The starting design is an 86-residue minibinder against a phosphoadenosine phosphosulfate reductase family protein from Bacillales.

Target sequence: MIKQHYDDGKKHIHVLSYGGGTQSTALLLMALKGEINGVIPDYIIFSDTGWEPQYVYNWVNKVNEHIKATYGREIRASFG

Starting design: GKIEVEIDGGRIIIEIDDDEEEEGELSERQIIQLRNALRMLLEILGLNGNFYVRVRKYPNNLIRIALYDEDDEEKEVLYYIYILLV

Here is the predicted structure of the unmutated complex.
């Protein structure tokens, strides 16, 4: 079972790899509320393939604005 | 398989053990997602040098990565990284 913190002297990093869709957004919001095993991601990364339709990028930007305003968090983007 | 990730001023070699069979193979898209997430994370953490990783796939698109320093004689895990692919 994954945990937010481990007492083993090692570093444990939680990442949510965000796909930019509707189901991905619901899971992201649940994670930020602590509703997924009580674990809040240390990093939220959108793995942009470079081939997504424009409406996906527009949606990801809207989600990013929302989570900044509500949770003080932001989505980090990468290109493959 | 091996994934080579280049970071500013260095090169990081990531070896993924594709033979872990517990939850099936990673798809090509999942490998691309994993490589990109690892590249970004290593840049965020400011890590460079030679690292090896062992990857384990769990149910519900959870992936655990054990990151090792290649030069560590004791081969201790530096980071456990848990990636939820959503």
């Amino acid at each position: 079972m994954i945990k937010q913190h481990y007492d083993d002297g090692k570093k444990h990093i939680h990442v949510l790899s965000y796909g930019g869709g509707t189901q991905s957004t619901a899971l992201l919001l649940m994670a930020l509320k602590g509703e997924i095993n009580g674990v809040i991601p240390d990093y939220i990364i959108f793995s942009d393939t470079g081939w997504e339709p424009q409406y996906v990028y527009n949606w990801v930007n809207k989600v990013n604005e929302h989570i900044k305003a509500t949770y003080g968090r932001e989505i980090r983007a990468s290109f493959g | 398989g091996k994934i080579e990730v280049e970071i500013d001023g260095g090169r990081i070699i990531i070896e993924i053990d594709d033979d872990e069979e517990e939850e099936g193979e990673l798809s090509e898209r999942q490998i691309i997602q994993l490589r990109n997430a690892l590249r970004m994370l290593l840049e965020i953490l400011g890590l460079n040098g030679n690292f090896y990783v062992r990857v384990r796939k769990y149910p519900n698109n959870l992936i655990r990565i054990a990151l090792y320093d290649e030069d560590d004689e004791e081969k201790e895990v530096l980071y456990y990284i848990y990636i939820l692919l959503v």

All structures and binding effects here are computed, not measured, and may be mistaken.

The binder's last strand pairs with the target's backbone from K11 to S17. Along it, binder Y82 lies against target I2, Y6, H12 and H14, I83 rests on target V15, and V86 reaches target L16, S24 and L27. The binder's first helix adds M40, L41, I44 and L45, which cover a largely hydrophobic patch including target I13, V15, Y43 and I45. Binder R29 and E76 form salt bridges with target E52 and K10, respectively. Each mutant is built on the running best, initially this design, and compared with it.

## Mutant 1: Y80I and I83V

With Y80I and I83V, the design ranks about the same, so neither is kept. Binder I80 preserves the strand pairing but loses the tyrosine's contact with target K10, and V83 still meets target V15. Binder Y82 also lets go of target H12. Smaller hydrophobic residues seem tolerable here, perhaps because the backbone hydrogen bonds survive.

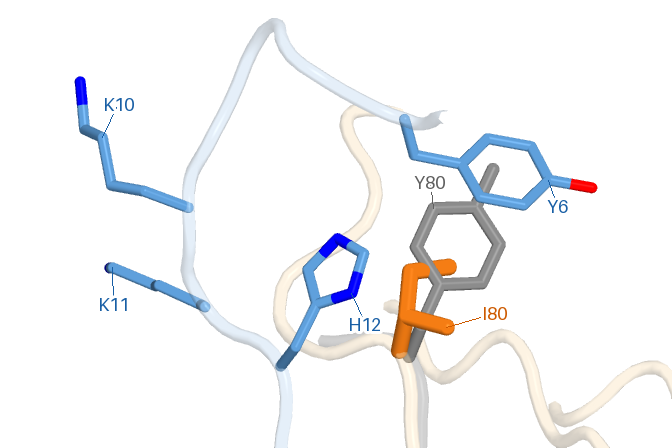
Y80I near target K10, K11 and H12, with the old side chain gray, the new one orange and target residues blue. These views use one predicted model apiece and draw its polar contacts as dashes; only those that persist from model to model count as bonds in the text.

## Mutant 2: A37Y and L84Y

The pair A37Y and L84Y leaves the ranking essentially unchanged and is set aside. On the helix, Y37 reaches further than alanine and hydrogen-bonds to target S17. On the strand, Y84 trades contact with target I36 for packing and a hydrogen bond with target H14. Losses elsewhere, including binder Q33 against target S47, may offset these gains.

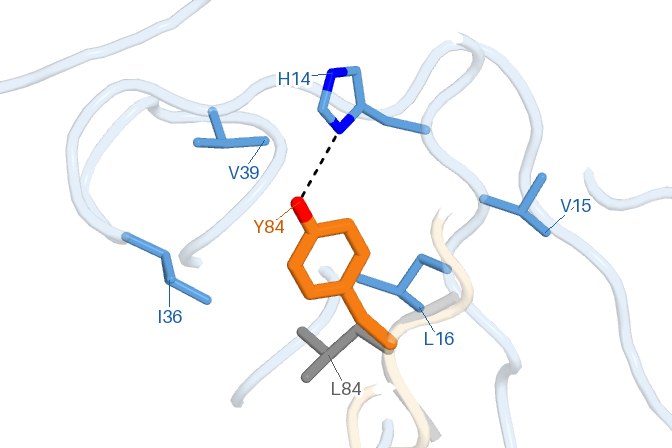
L84Y among target H14, V15, L16 and I36.

## Mutant 3: R29K and I83H

R29K with I83H ranks far worse, and the calculation cannot place the binder reliably. Lysine retains the charge that paired with target E52, whereas histidine brings a polar ring to the hydrophobic contact with target V15. Chemistry points to I83H, but this mutant cannot separate the two.

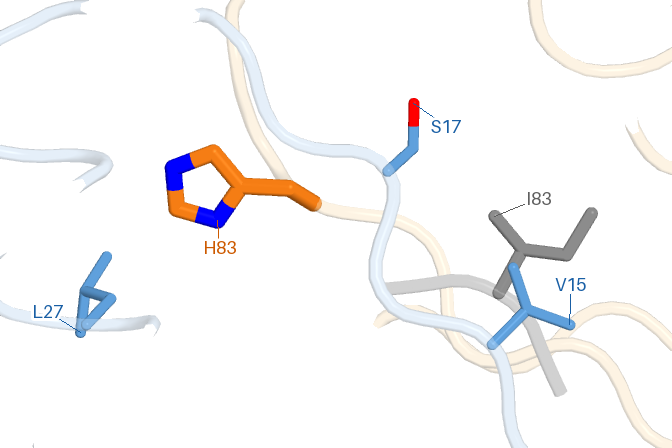
I83H, laid onto the earlier design's pose, near target V15, S17 and L27.

## Mutant 4: A37N and L41F

The calculation disfavors A37N with L41F. Binder N37, like alanine, only grazes the target. F41 keeps target V15 and Y43 but exchanges I13 for I45, and binder Q33 leaves target S47. A rigid ring may fit this patch less well than leucine, although either mutation could be responsible.

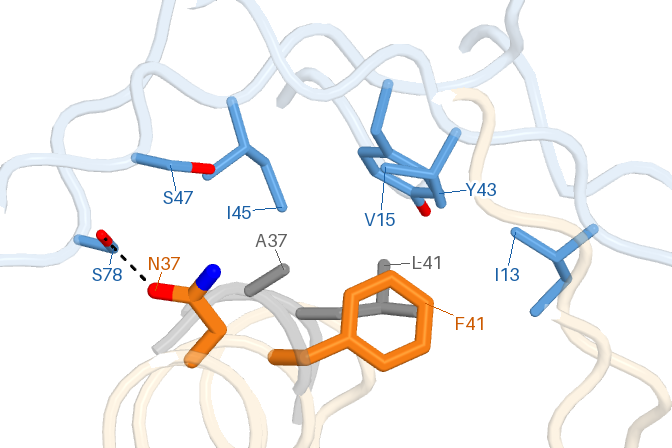
L41F and A37N with target I13, V15, Y43, I45 and S47.

## Mutant 5: L41R

L41R alone is inferior by the score. The arginine reaches the same target residues as leucine, I13, V15 and Y43, while binder M40 loses target A77. The likely cost is placing a charge against a hydrophobic surface with no compensating partner.

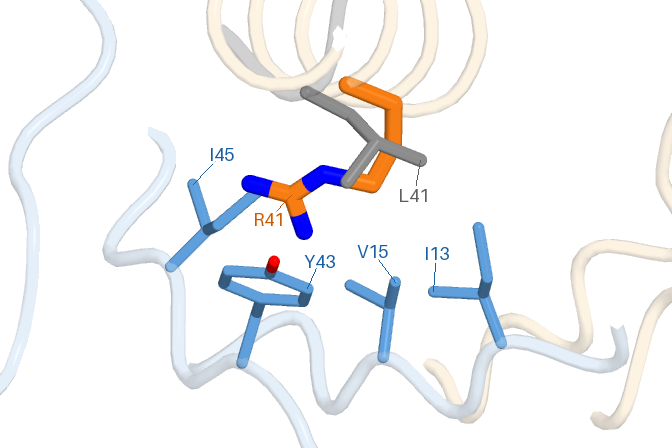
L41R against target I13, V15, Y43 and I45.

## Mutant 6: Y80H and V86Y

Combining Y80H and V86Y ranks worse. Binder H80 loses target K10, as I80 did in a mutant that held its rank. Y86 keeps target L27 but gives up packing with L16 and S24, along with the backbone hydrogen bond to S24. This suggests that tyrosine is too bulky for the end of the strand.

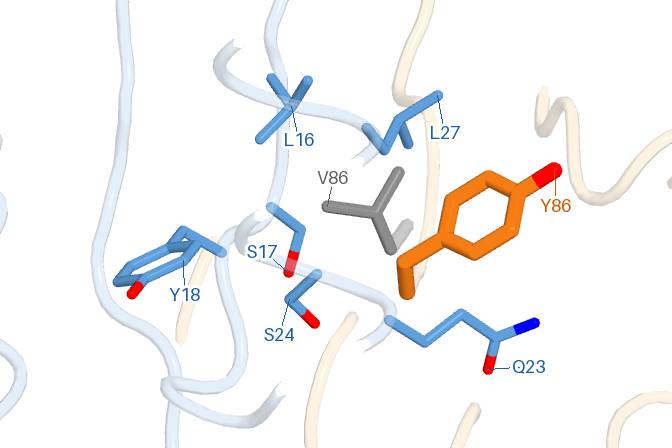
V86Y near target L16, S17, S24 and L27.

## Mutant 7: I81E and Y82R

I81E with Y82R is strongly disfavored, and no dependable binding arrangement emerges. Glutamate puts a charge where binder I81 lay loosely beside hydrophobic target I13 and V15. Arginine replaces the ring that contacted target I2, Y6, H12 and H14. Either could disrupt the interface.

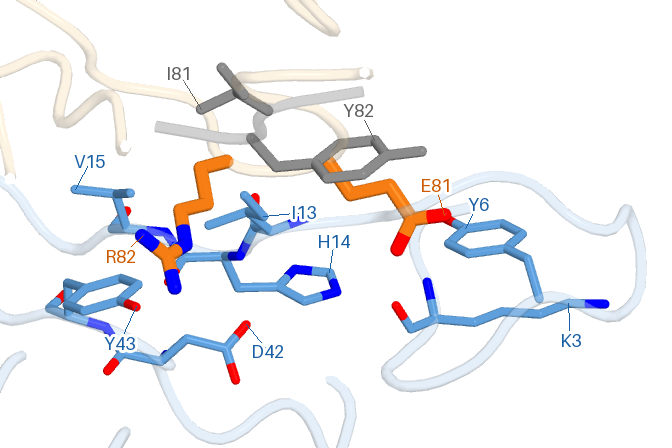
Y82R and I81E, laid onto the earlier design's pose, near target Y6, I13, H14 and V15.

## Mutant 8: A37H and L85V

A37H with L85V ranks better, and both mutations enter the running best. Where alanine hardly reached the target, H37 hydrogen-bonds to target S17 and lies against I45. V85 also settles against target S17, which leucine only brushed, and its β-branched shape suits a strand.

These gains seem to outweigh binder R39 losing its hydrogen bond to target F79 and binder L41 losing target I13 and Y43. Neither mutation can claim the credit alone, especially as Y37 also bonded to S17 without a net gain.

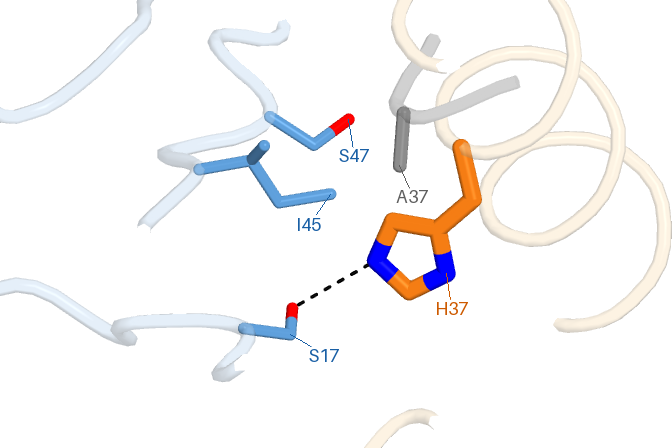
A37H beside target S17, I45 and S47.

## Mutant 9: V86I

V86I scores about level with the running best, so valine stays. Isoleucine keeps target L16 and L27, trades packing on S24 for Y18 and L28, and adds a backbone hydrogen bond with target G19. The site accepts a slightly larger aliphatic residue, but added contacts do not guarantee a higher rank.

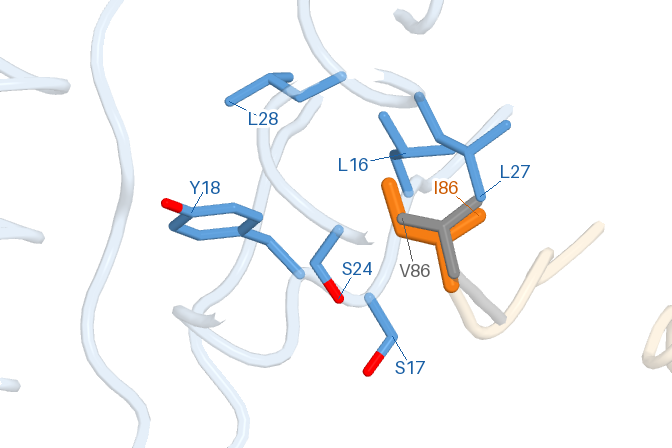
V86I among target L16, Y18, S24, L27 and L28.

## Mutant 10: I44T and E76R

The mutant carrying I44T and E76R is inferior by the score. Binder T44 still touches target Y43, but a hydrogen bond replaces isoleucine's packing against target R76. Binder position 76 has no lasting contact in either the running best or the mutant. Lost hydrophobic surface at 44 is a plausible cause, though the charge reversal may contribute.

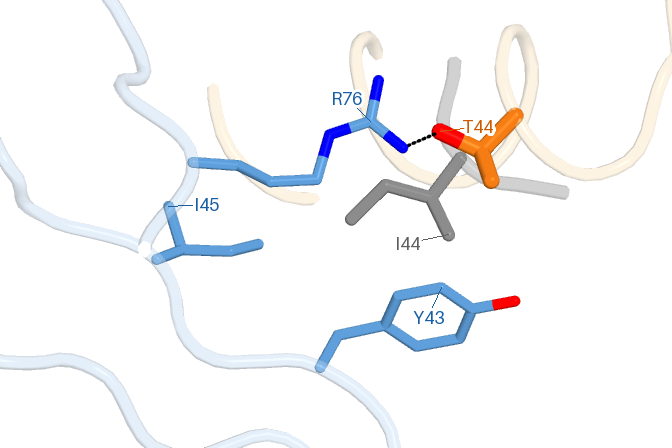
I44T beside target Y43, I45 and R76.

## Mutant 11: R39E and I81T

Together, R39E and I81T rank far worse. Binder R39 had only skimmed target S78, and E39 makes no persistent contact. T81, like isoleucine, stays at the fringe of target I13 and V15. The contacts do not explain so large a drop; the altered charge or a less stable binder fold might.

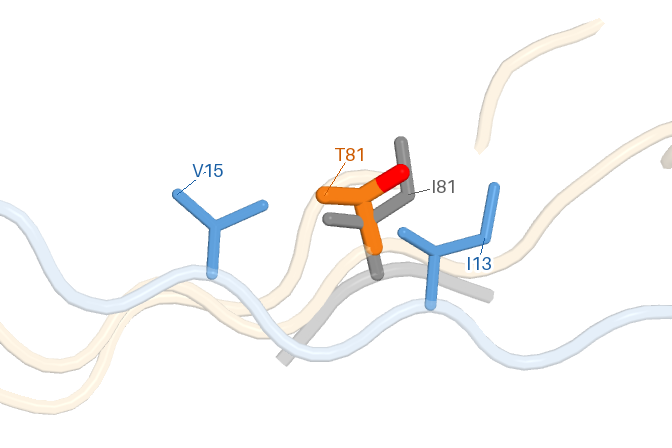
I81T near target I13 and V15.

## Mutant 12: Y82V and V85K

Y82V with V85K is disfavored by the calculation. Binder V82 maintains the strand pairing and touches target H14, but loses the tyrosine's packing and hydrogen bond with target H12. K85 still contacts target S17. The missing ring is the more visible loss, though lysine may also suit the strand less well.

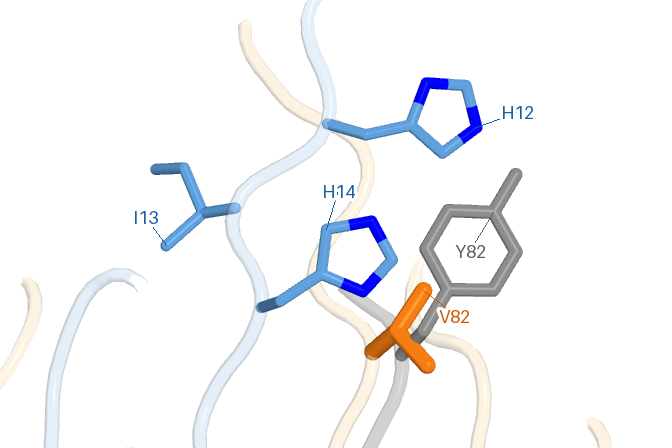
Y82V alongside target H12, I13 and H14.

## Mutant 13: I81V

On its own, I81V ranks worse. Both side chains make only glancing contact with target I13 and V15, so the contacts offer no explanation. A need for isoleucine's full hydrophobic bulk, perhaps within the binder itself, would also fit the mutants carrying E81 and T81.

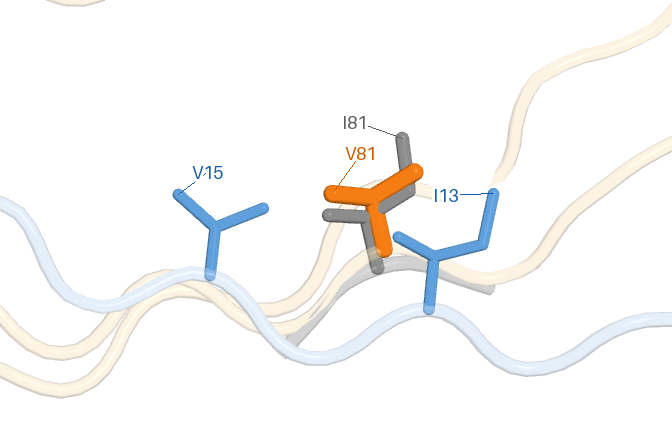
I81V next to target I13 and V15.

## Mutant 14: E21G and M40K

E21G with M40K makes no appreciable difference, and neither is adopted. Binder loop position 21 stays clear of the target. K40 keeps target S78 but loses I45 and A77, while binder L41 picks up target I45 and binder H37 packs against target S17. These neighbors may compensate for the methionine.

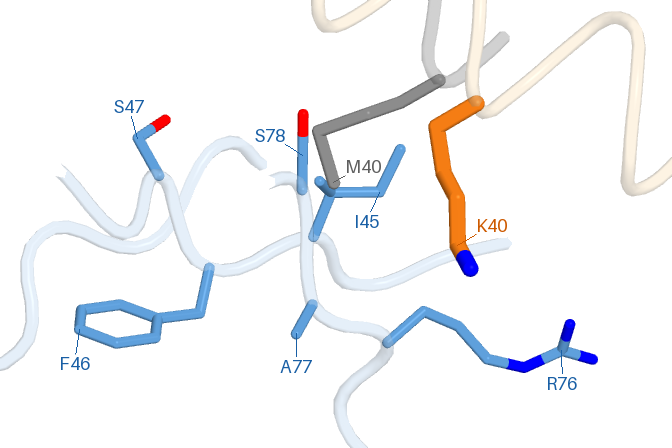
M40K near target I45, A77 and S78.

## Mutant 15: I83V and L84I

Pairing I83V with L84I ranks worse. Binder V83 still rests on target V15, and I84 retains the backbone hydrogen bonds to target V15 and S17, so the contacts reveal no cause. The earlier tolerance of V83 casts suspicion on L84I, but that was in a different background.

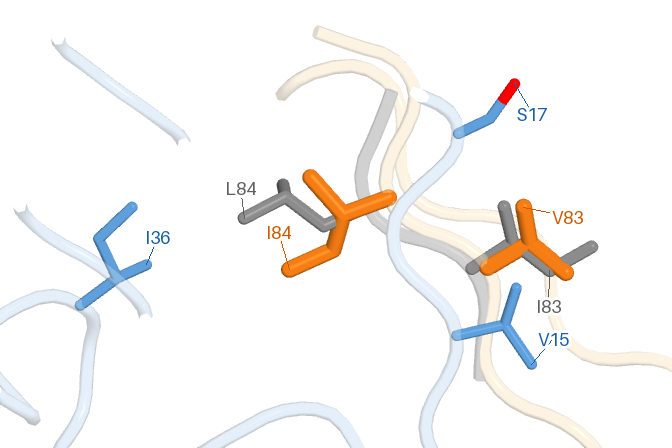
L84I and I83V with target V15, S17 and I36.

## Mutant 16: L45N and Y79R

The score places L45N with Y79R below the running best. Binder L45 covered target I13, which the polar N45 scarcely reaches. R79 keeps the tyrosine's contacts with target K11 and I13, but brings a positive charge near that lysine. Either change could outweigh the new contacts of binder L41 with target Y43 and I45.

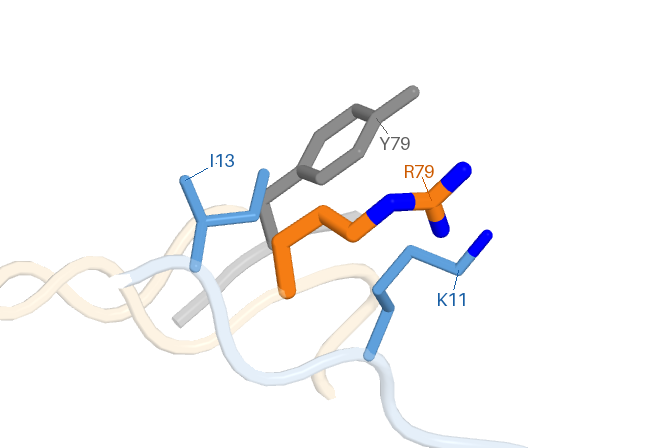
Y79R beside target K11 and I13.

## Mutant 17: I83N

The single mutation I83N is heavily disfavored, leaving no credible model of the complex. Asparagine is polar and a poor strand former, so it probably undermines both the packing on target V15 and the surrounding strand pairing. This fits the earlier result with histidine and the milder outcomes with valine.

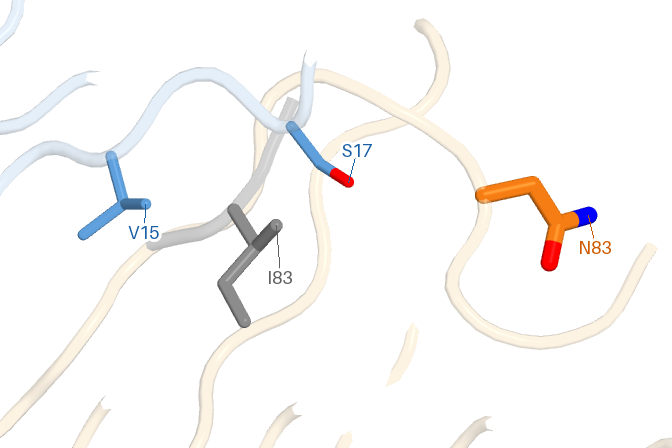
I83N, laid onto the earlier design's pose, near target V15 and S17.

## Mutant 18: V85T

V85T is superior by the score and becomes the running best. Threonine contacts target S17 just as valine did, keeping the β-branched shape while exchanging a methyl for a hydroxyl. That polarity may better suit a neighboring serine, although no new hydrogen bond appears.

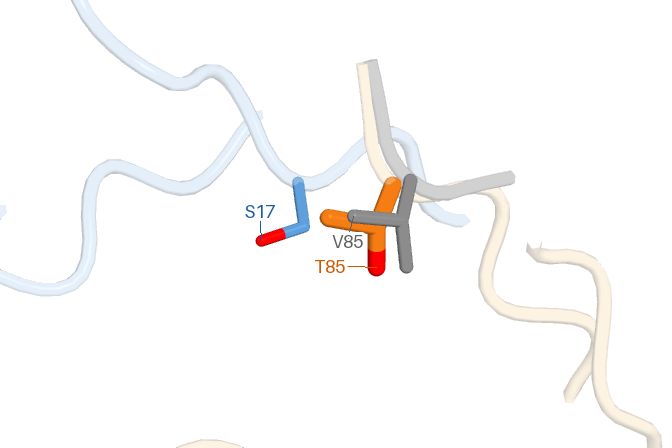
V85T against target S17.

## What the target wants

The best design overall carries A37H and L85T, the latter reached by way of valine. It ranks far better than the start, and its interface is predicted with confidence.

Final design: GKIEVEIDGGRIIIEIDDDEEEEGELSERQIIQLRNHLRMLLEILGLNGNFYVRVRKYPNNLIRIALYDEDDEEKEVLYYIYILTV

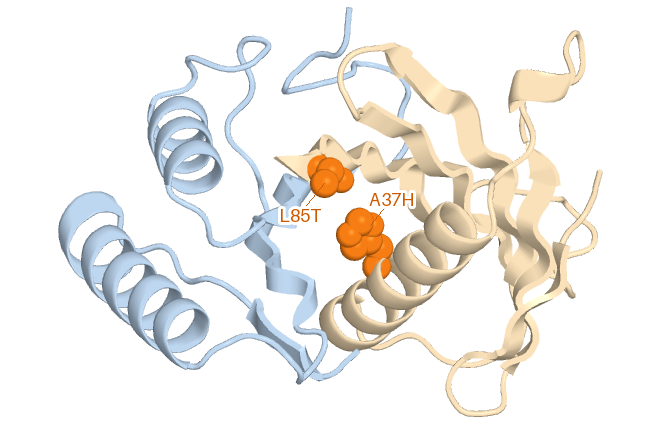
The final complex, with the target pale blue, the binder pale orange and side chains that differ from the start as orange spheres.

The predictions favor a binder strand, residues 80 to 86, paired with the target's backbone from K11 to G19. Along it they favor isoleucine at 81, a branched hydrophobic residue at 83 against target V15, and valine or isoleucine at 86 against target L16 and L27. Tyrosine at 82, beside target H12 and H14, and leucine at 84 appear worth keeping, while position 80 seems more forgiving.

On the binder's helix, the preferred designs retain hydrophobic L41, I44 and L45 over target V15, Y43 and I13, while M40 appears less critical. Around target S17, they place histidine at binder position 37 and threonine at 85.

The clearest things to avoid, as modelled, are asparagine at binder position 83, arginine at 41 and even a trim to valine at 81. Paired mutations also caution, less conclusively, against polar residues at 44, 45 and 81, and against an aromatic ring at 41 or 86.